# Fitting a minibinder to a CheW-like domain

How can a helical binder cover exposed hydrocarbon without stranding the polar groups beside it? This site on a CheW-like domain-containing protein from Deferribacter mixes nonpolar and polar side chains on its strands, flanked by charged loops. Structures and outcomes here are computed, so each verdict reflects a predicted interface, not a measured affinity.

Target: MKALMFKVADVLFLVDLKDLLHVSLYEEYDPKEDIKILDLSNFLEGTVNKKYILFITDDKKYVGVISDEIYDILEYNEYKSFEKDERKLNFLKGVVDYNNSLLYLIDAEKLIEVAYEKDHVN

Starting 89-residue binder: MKFYRKMSKKELFEFFRSAKEIALEFLEEKKAEGKGLEEVLKEAEEFLKKNEKEFEKRFGSEKKAKIFIKILSKTFKIFAPLVLRSKSR

Computed backbone of the complex, before any changes:
Amino acid sequence: MKALMFKVADVLFLVDLKDLLHVSLYEEYDPKEDIKILDLSNFLEGTVNKKYILFITDDKKYVGVISDEIYDILEYNEYKSFEKDERKLNFLKGVVDYNNSLLYLIDAEKLIEVAYEKDHVN
Amino acid sequence: MKFYRKMSKKELFEFFRSAKEIALEFLEEKKAEGKGLEEVLKEAEEFLKKNEKEFEKRFGSEKKAKIFIKILSKTFKIFAPLVLRSKSR
């Protein structure tokens, strides 16, 4: 599976290329546009250095994720799945061990569910 | 000139999807040919110019084709370095 590695705060993530719709520079984003934006720092400790917006999709909807840095497209063969009661973030599929780093693999469908459910609750 | 303001969410999604598909196919081909970033971006620019009328036919208007070309051009610029430095080959 090909995926893009990116960073939010001090955490490294993977998003499958099939789920990555577009990437924009954060400075080019117009907040007047009606695009759903998710700031993952709400789930993390640390400060987000807003450089990019990654548009992640489940083939029906999409959400923009603010990112500090994007790195490489890499290939992975397998990931260690989380048990439901083990994870604190319900939008992750699991973890990939890559060159002595833990990369947290995004579940695009659940990420979008989280983003749109927060709007309905408020 | 924020072209996103005049498009529906559905139309914008389809433009992003189409631009990604075209760009990744183009960039993977150029990577397989061993071309560097500067040459690939030059060829991407030529590709945009060469296919301008095809995009007009595909999207049914010159205005929409120009919007798509701007999206595709940005897609090339962001994805080219990422694809070319990928270690998958």

Each trial mutates the parent sequence, meaning the best binder so far, and is compared with it. The parent changes only where stated.

## Helices against the strands

What does p.Tyr4Asn + p.Phe16Ala + p.Ile78Tyr + p.Phe79Met do? The original residues touch target Glu33, Leu21/His22, Val23 and Leu20, respectively.

Result: Predicted affinity falls sharply. No reliable bound arrangement emerges, so no single mutation can be blamed.

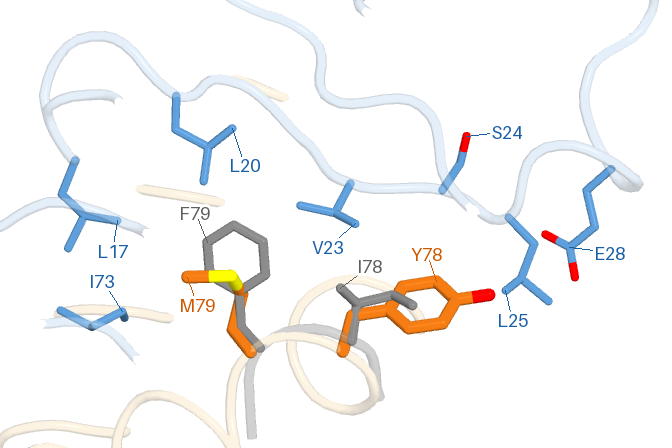
The mutations p.Ile78Tyr + p.Phe79Met, with old side chains gray, new ones orange and target residues, including Leu20 and Val23, blue. Throughout, dashed lines are the polar contacts of just the one model drawn; the discussion ignores those that don't recur across predictions.

How does p.Lys20Arg fare? Binder Lys20 lies against target Leu20 and Leu21 and hydrogen-bonds to the Leu17 and Leu20 backbone.

Result: It is predicted to impair binding. Arginine bonds to target Lys18 instead of Leu17 and loses packing against Leu20, suggesting that shape matters beyond charge.

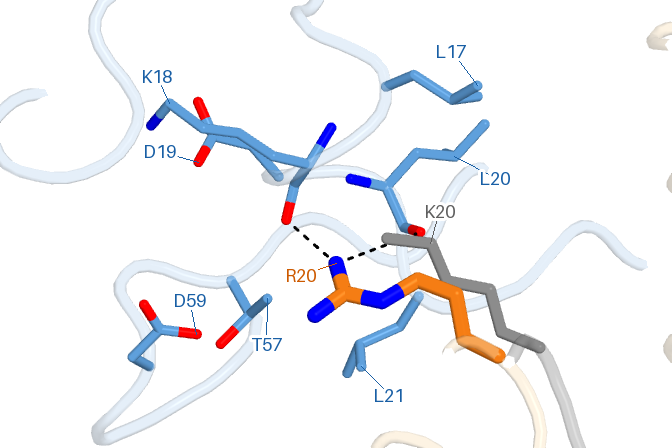
Here p.Lys20Arg appears beside target Leu17, Lys18 and Leu20.

What about p.Lys74Thr, where lysine forms a salt bridge with target Glu28?

Result: Predicted affinity rises, and the mutation is kept. Threonine rests on target His22, while binder Phe16 gains target Tyr62. Compact packing may outweigh a flexible ion pair here.

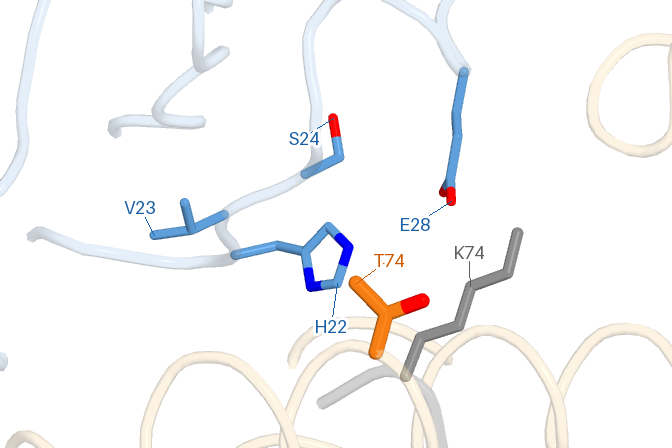
Target His22 and Glu28 accompany p.Lys74Thr.

Does p.Val83Asn matter, when valine only grazes target Ile73?

Result: The variant is inferior by the score. Asparagine finds no lasting partner, and binder Arg85 loses its bond to the target Tyr71 backbone, a possible indirect cost.

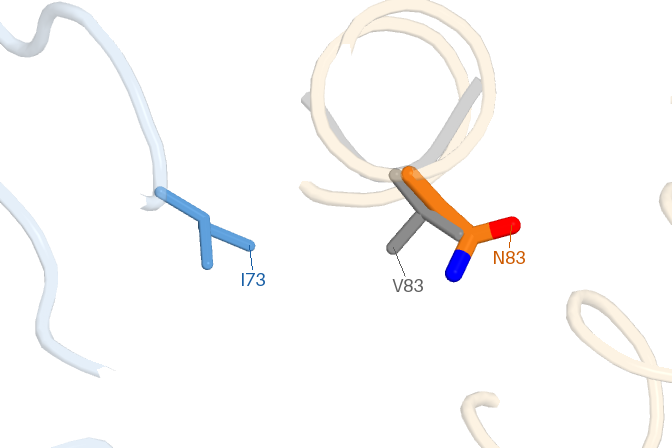
Here p.Val83Asn appears near target Ile73.

## Around target Leu21 and Tyr62

What follows p.Lys9Pro + p.Phe79Leu? The lysine pairs with target Asp34; the phenylalanine touches target Leu20 and Val23.

Result: The pair is predicted to improve binding and enters the parent sequence. Proline meets target Asp34 and Ile35, its backbone bonding to Tyr62, while leucine makes no sustained contact. The binder Met7 backbone also bonds to target Lys32. Proline may settle the start of helix 2, though neither mutation is tested alone.

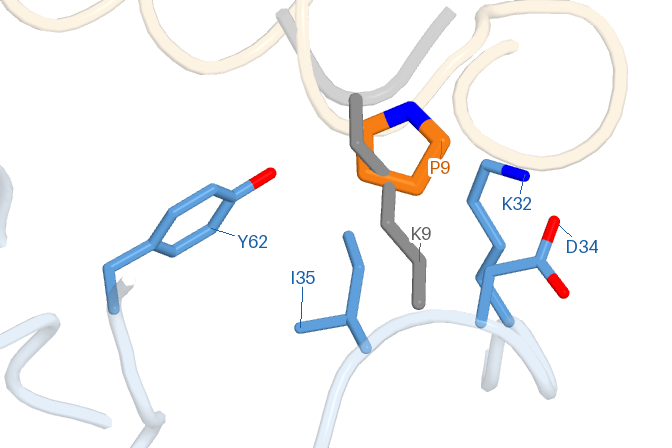
Target Asp34, Ile35 and Tyr62 are drawn with p.Lys9Pro.

How does p.Phe16Leu compare? The ring contacts target Leu21, His22, Phe55 and Tyr62.

Result: Predicted affinity falls steeply. Leucine retains only the first two partners, apparently lacking the reach to meet the aromatic pair.

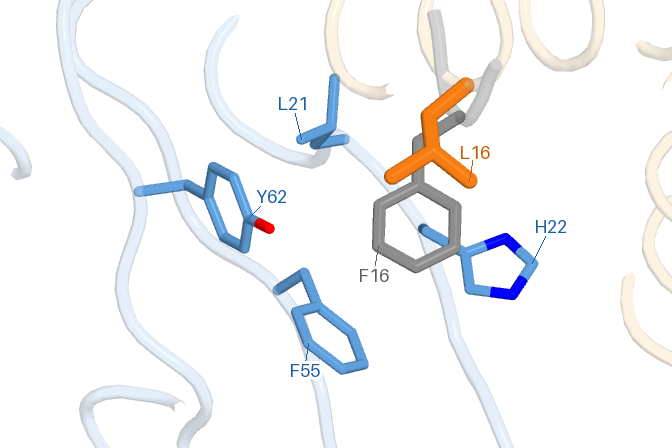
The view shows p.Phe16Leu with target Leu21, His22, Phe55 and Tyr62.

What comes of p.Pro9Lys + p.Phe13Lys + p.Leu41Ile + p.Ala65Ser? Proline touches target Asp34, Ile35 and Tyr62; phenylalanine covers target Leu21, Thr57, Asp59 and Tyr62. The others lack stable contacts.

Result: This set is inferior by the score. Binder Lys9 pairs with target Asp34 but loses Ile35 and the Tyr62 bond. Binder Lys13 bonds to the target Asp59 backbone but loses Thr57. The new polar contacts seem insufficient compensation.

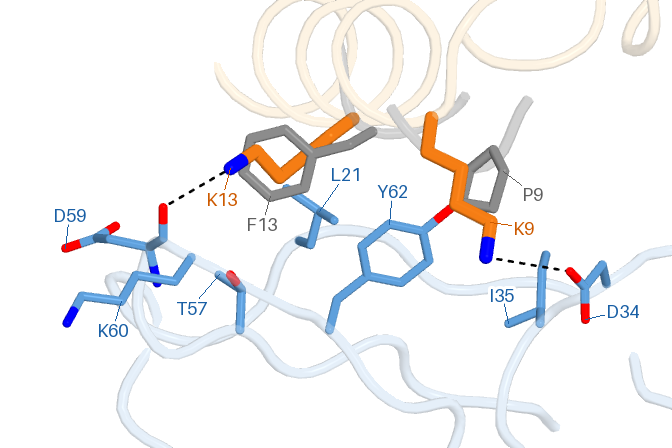
Here p.Pro9Lys + p.Phe13Lys appears with target Asp34, Asp59 and Tyr62.

And p.Phe13Tyr + p.Ala23Gly + p.Lys77Thr + p.Lys87Pro? Only the phenylalanine consistently touches the target, at the patch just described.

Result: Predicted affinity rises, and all four carry forward. Tyrosine keeps target Leu21, Thr57 and Tyr62, proline brushes target Lys2 and Ile73, and binder Ile78 gains target Tyr52. These contacts do not single out a cause.

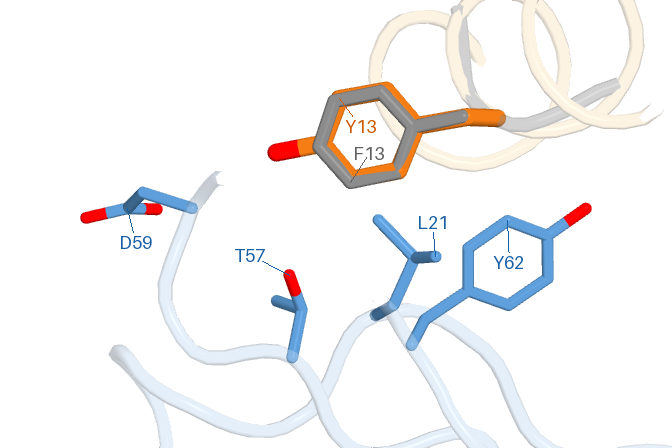
Target Leu21, Thr57 and Tyr62 frame p.Phe13Tyr.

What happens with p.Tyr13Lys + p.Lys20Ala? Tyrosine covers target Leu21, Thr57 and Tyr62, while lysine bonds to the target backbone at Leu17 and Leu20.

Result: The pair is predicted to impair binding severely. The new lysine trades target Thr57 for an Asp59 backbone bond, and alanine merely skims Leu21. Lost ring packing and lost hydrogen bonds probably both contribute.

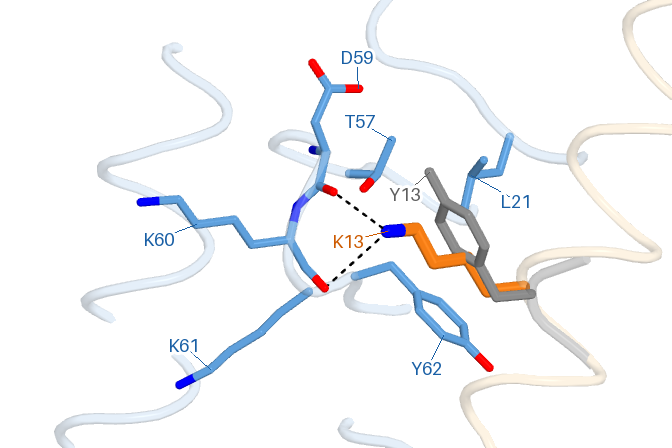
The view shows p.Tyr13Lys near target Thr57, Asp59 and Tyr62.

## Across the strands and adjoining loops

How does p.Lys20Tyr + p.Thr75Ile + p.Ile78His + p.Leu82Met fare? On the target, lysine bonds to Leu17 and Leu20, threonine bonds to His22, isoleucine covers Val23 through Leu25 and Tyr52, and leucine meets Ile70 and Ile73.

Result: It is far inferior by the score. Tyrosine and methionine add packing, but the hydrogen bonds to target Leu20 and His22 disappear, and histidine misses Ser24 and Tyr52. A polar ring may suit that largely nonpolar patch poorly, though its share is unknown.

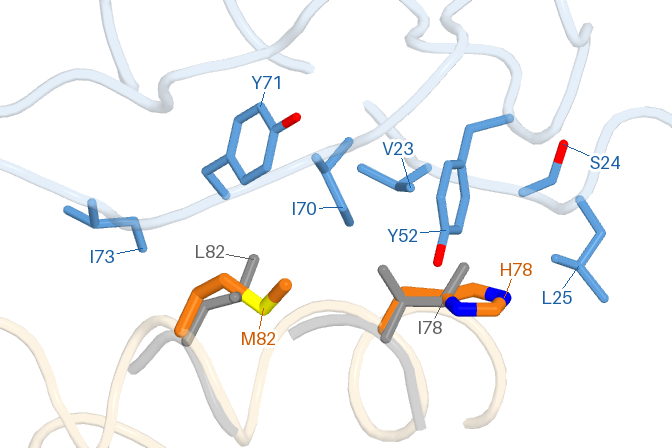
Target Val23, Tyr52 and Ile73 accompany p.Ile78His + p.Leu82Met.

What about p.Leu12Pro + p.Tyr13Lys + p.Lys20Ala + p.Leu24Ser? Binder Leu12 grazes target Lys32, Ile35 and Tyr62, the tyrosine and lysine both contact target Leu21 and its surroundings, and binder Leu24 has no regular partner.

Result: Predicted affinity falls drastically, leaving no dependable model of the complex. Proline within helix 2 may distort it, compounding a pair of mutations already disfavored.

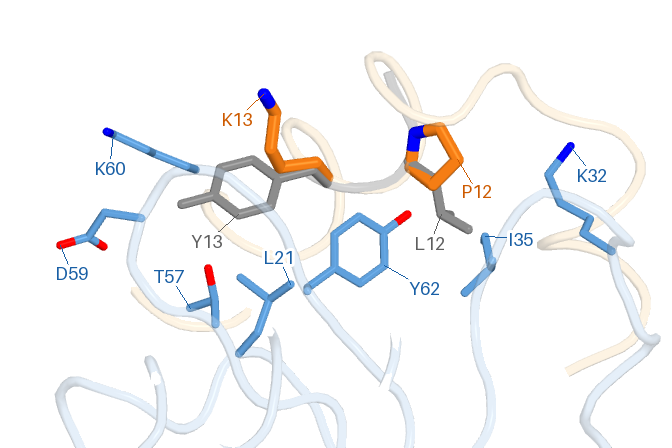
Overlaid on the parent's pose, p.Leu12Pro + p.Tyr13Lys appears beside target Ile35 and Tyr62.

Does p.Met7Leu + p.Ile78Leu shift anything? The methionine backbone bonds to target Lys32; isoleucine covers target Val23 through Leu25 and Tyr52.

Result: Predicted affinity is essentially unchanged, and the parent sequence stays. The Lys32 bond and Leu25 contact vanish, suggesting that neither target contact is essential.

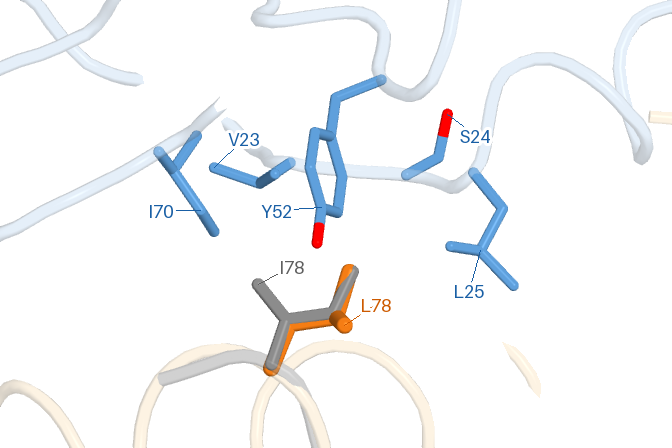
Here p.Ile78Leu appears with target Val23, Leu25 and Tyr52.

What follows p.Tyr13Phe + p.Phe16Ile + p.Pro87Asp + p.Arg89Gln? Both rings touch target Leu21 and Tyr62, proline brushes target Lys2 and Ile73, and arginine pairs with target Glu75.

Result: The set is predicted to impair binding greatly. Binder Phe13 stays packed, but aspartate and glutamine disengage. Isoleucine misses target Phe55 and Tyr62, as leucine did, again suggesting that position 16 needs its ring.

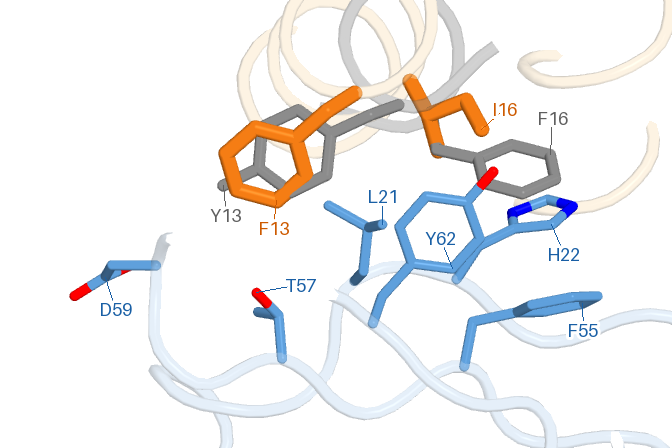
Target Leu21, Phe55 and Tyr62 frame p.Tyr13Phe + p.Phe16Ile.

## Around target His22, Asp30 and Asp72

How does p.Met1Asp + p.Thr75Val compare? Methionine has no settled contact; threonine hydrogen-bonds to target His22.

Result: The variant is about level by the score and is not kept. Aspartate skims target Asp30 and valine skims His22, so the hydroxyl appears dispensable.

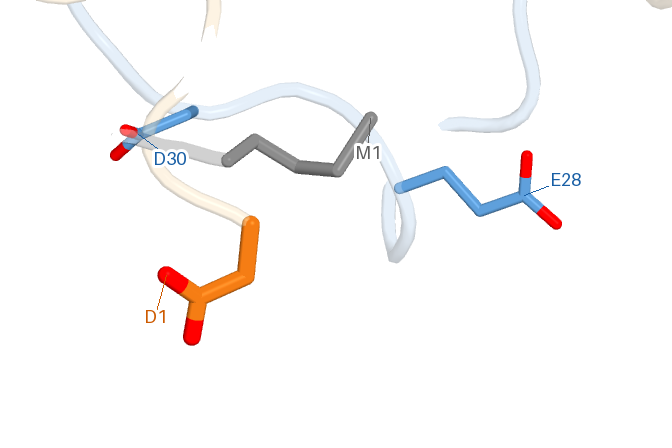
The view shows p.Met1Asp near target Glu28 and Asp30.

What comes of p.Met1Phe + p.Arg5Phe + p.Thr74Ala + p.Arg85His? Methionine is unengaged, binder Arg5 pairs with target Asp30, threonine touches target His22, and binder Arg85 holds target Asp72 and the Tyr71 backbone.

Result: Predicted affinity falls. The replacements make glancing contacts at most, and the lost salt bridges are a plausible cause.

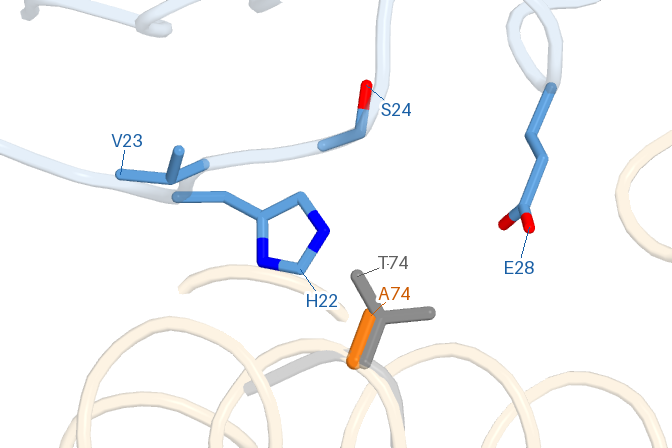
Target His22 and Val23 accompany p.Thr74Ala.

And p.Tyr13Leu + p.Arg17Ile + p.Leu82Ile + p.Arg85Lys? In order, the originals meet target Leu21/Thr57/Tyr62, Leu21 (faintly), Ile70/Ile73 and Tyr71/Asp72.

Result: This combination is far inferior by the score. Binder Ile82 adds target Leu4 and Asp72, but leucine misses target Thr57, and lysine keeps the salt bridge without the backbone bond. Binder Pro9 also loses its bond to target Tyr62. These losses may outweigh the added packing.

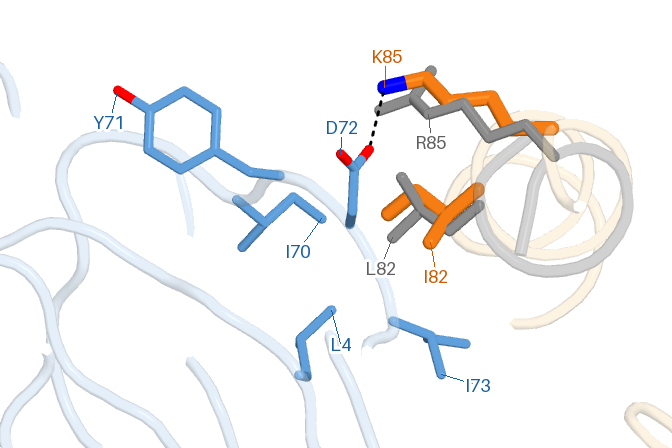
Here p.Leu82Ile + p.Arg85Lys appears with target Ile70, Tyr71 and Asp72.

## The whole interface

The best design, far superior to the start by the score, carries p.Lys9Pro + p.Phe13Tyr + p.Ala23Gly + p.Lys74Thr + p.Lys77Thr + p.Phe79Leu + p.Lys87Pro.

Final binder: MKFYRKMSPKELYEFFRSAKEIGLEFLEEKKAEGKGLEEVLKEAEEFLKKNEKEFEKRFGSEKKAKIFIKILSTTFTILAPLVLRSPSR

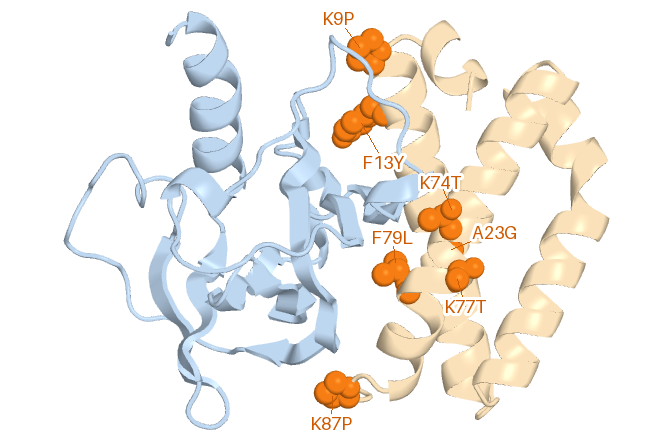
The final complex shows the target in pale blue, the binder in pale orange and mutated side chains as orange spheres.

What does this target want? The predictions favor phenylalanine at binder position 16, reaching target Phe55 and Tyr62; lysine at 20, bonding to the target backbone; and threonine at 74, against target His22. Single mutations support each choice.

Combined mutations, which are weaker evidence, favor proline at binder position 9, an aromatic ring at 13, aliphatic side chains at 78 and 82, and arginines at 5, 85 and 89 facing target carboxylates. Positions 1, 7 and 75 appear more tolerant.

The predictions discourage shrinking the binder's ring at 16, swapping its Lys20 on charge alone, placing asparagine at 83 and, more tentatively, putting proline inside helix 2.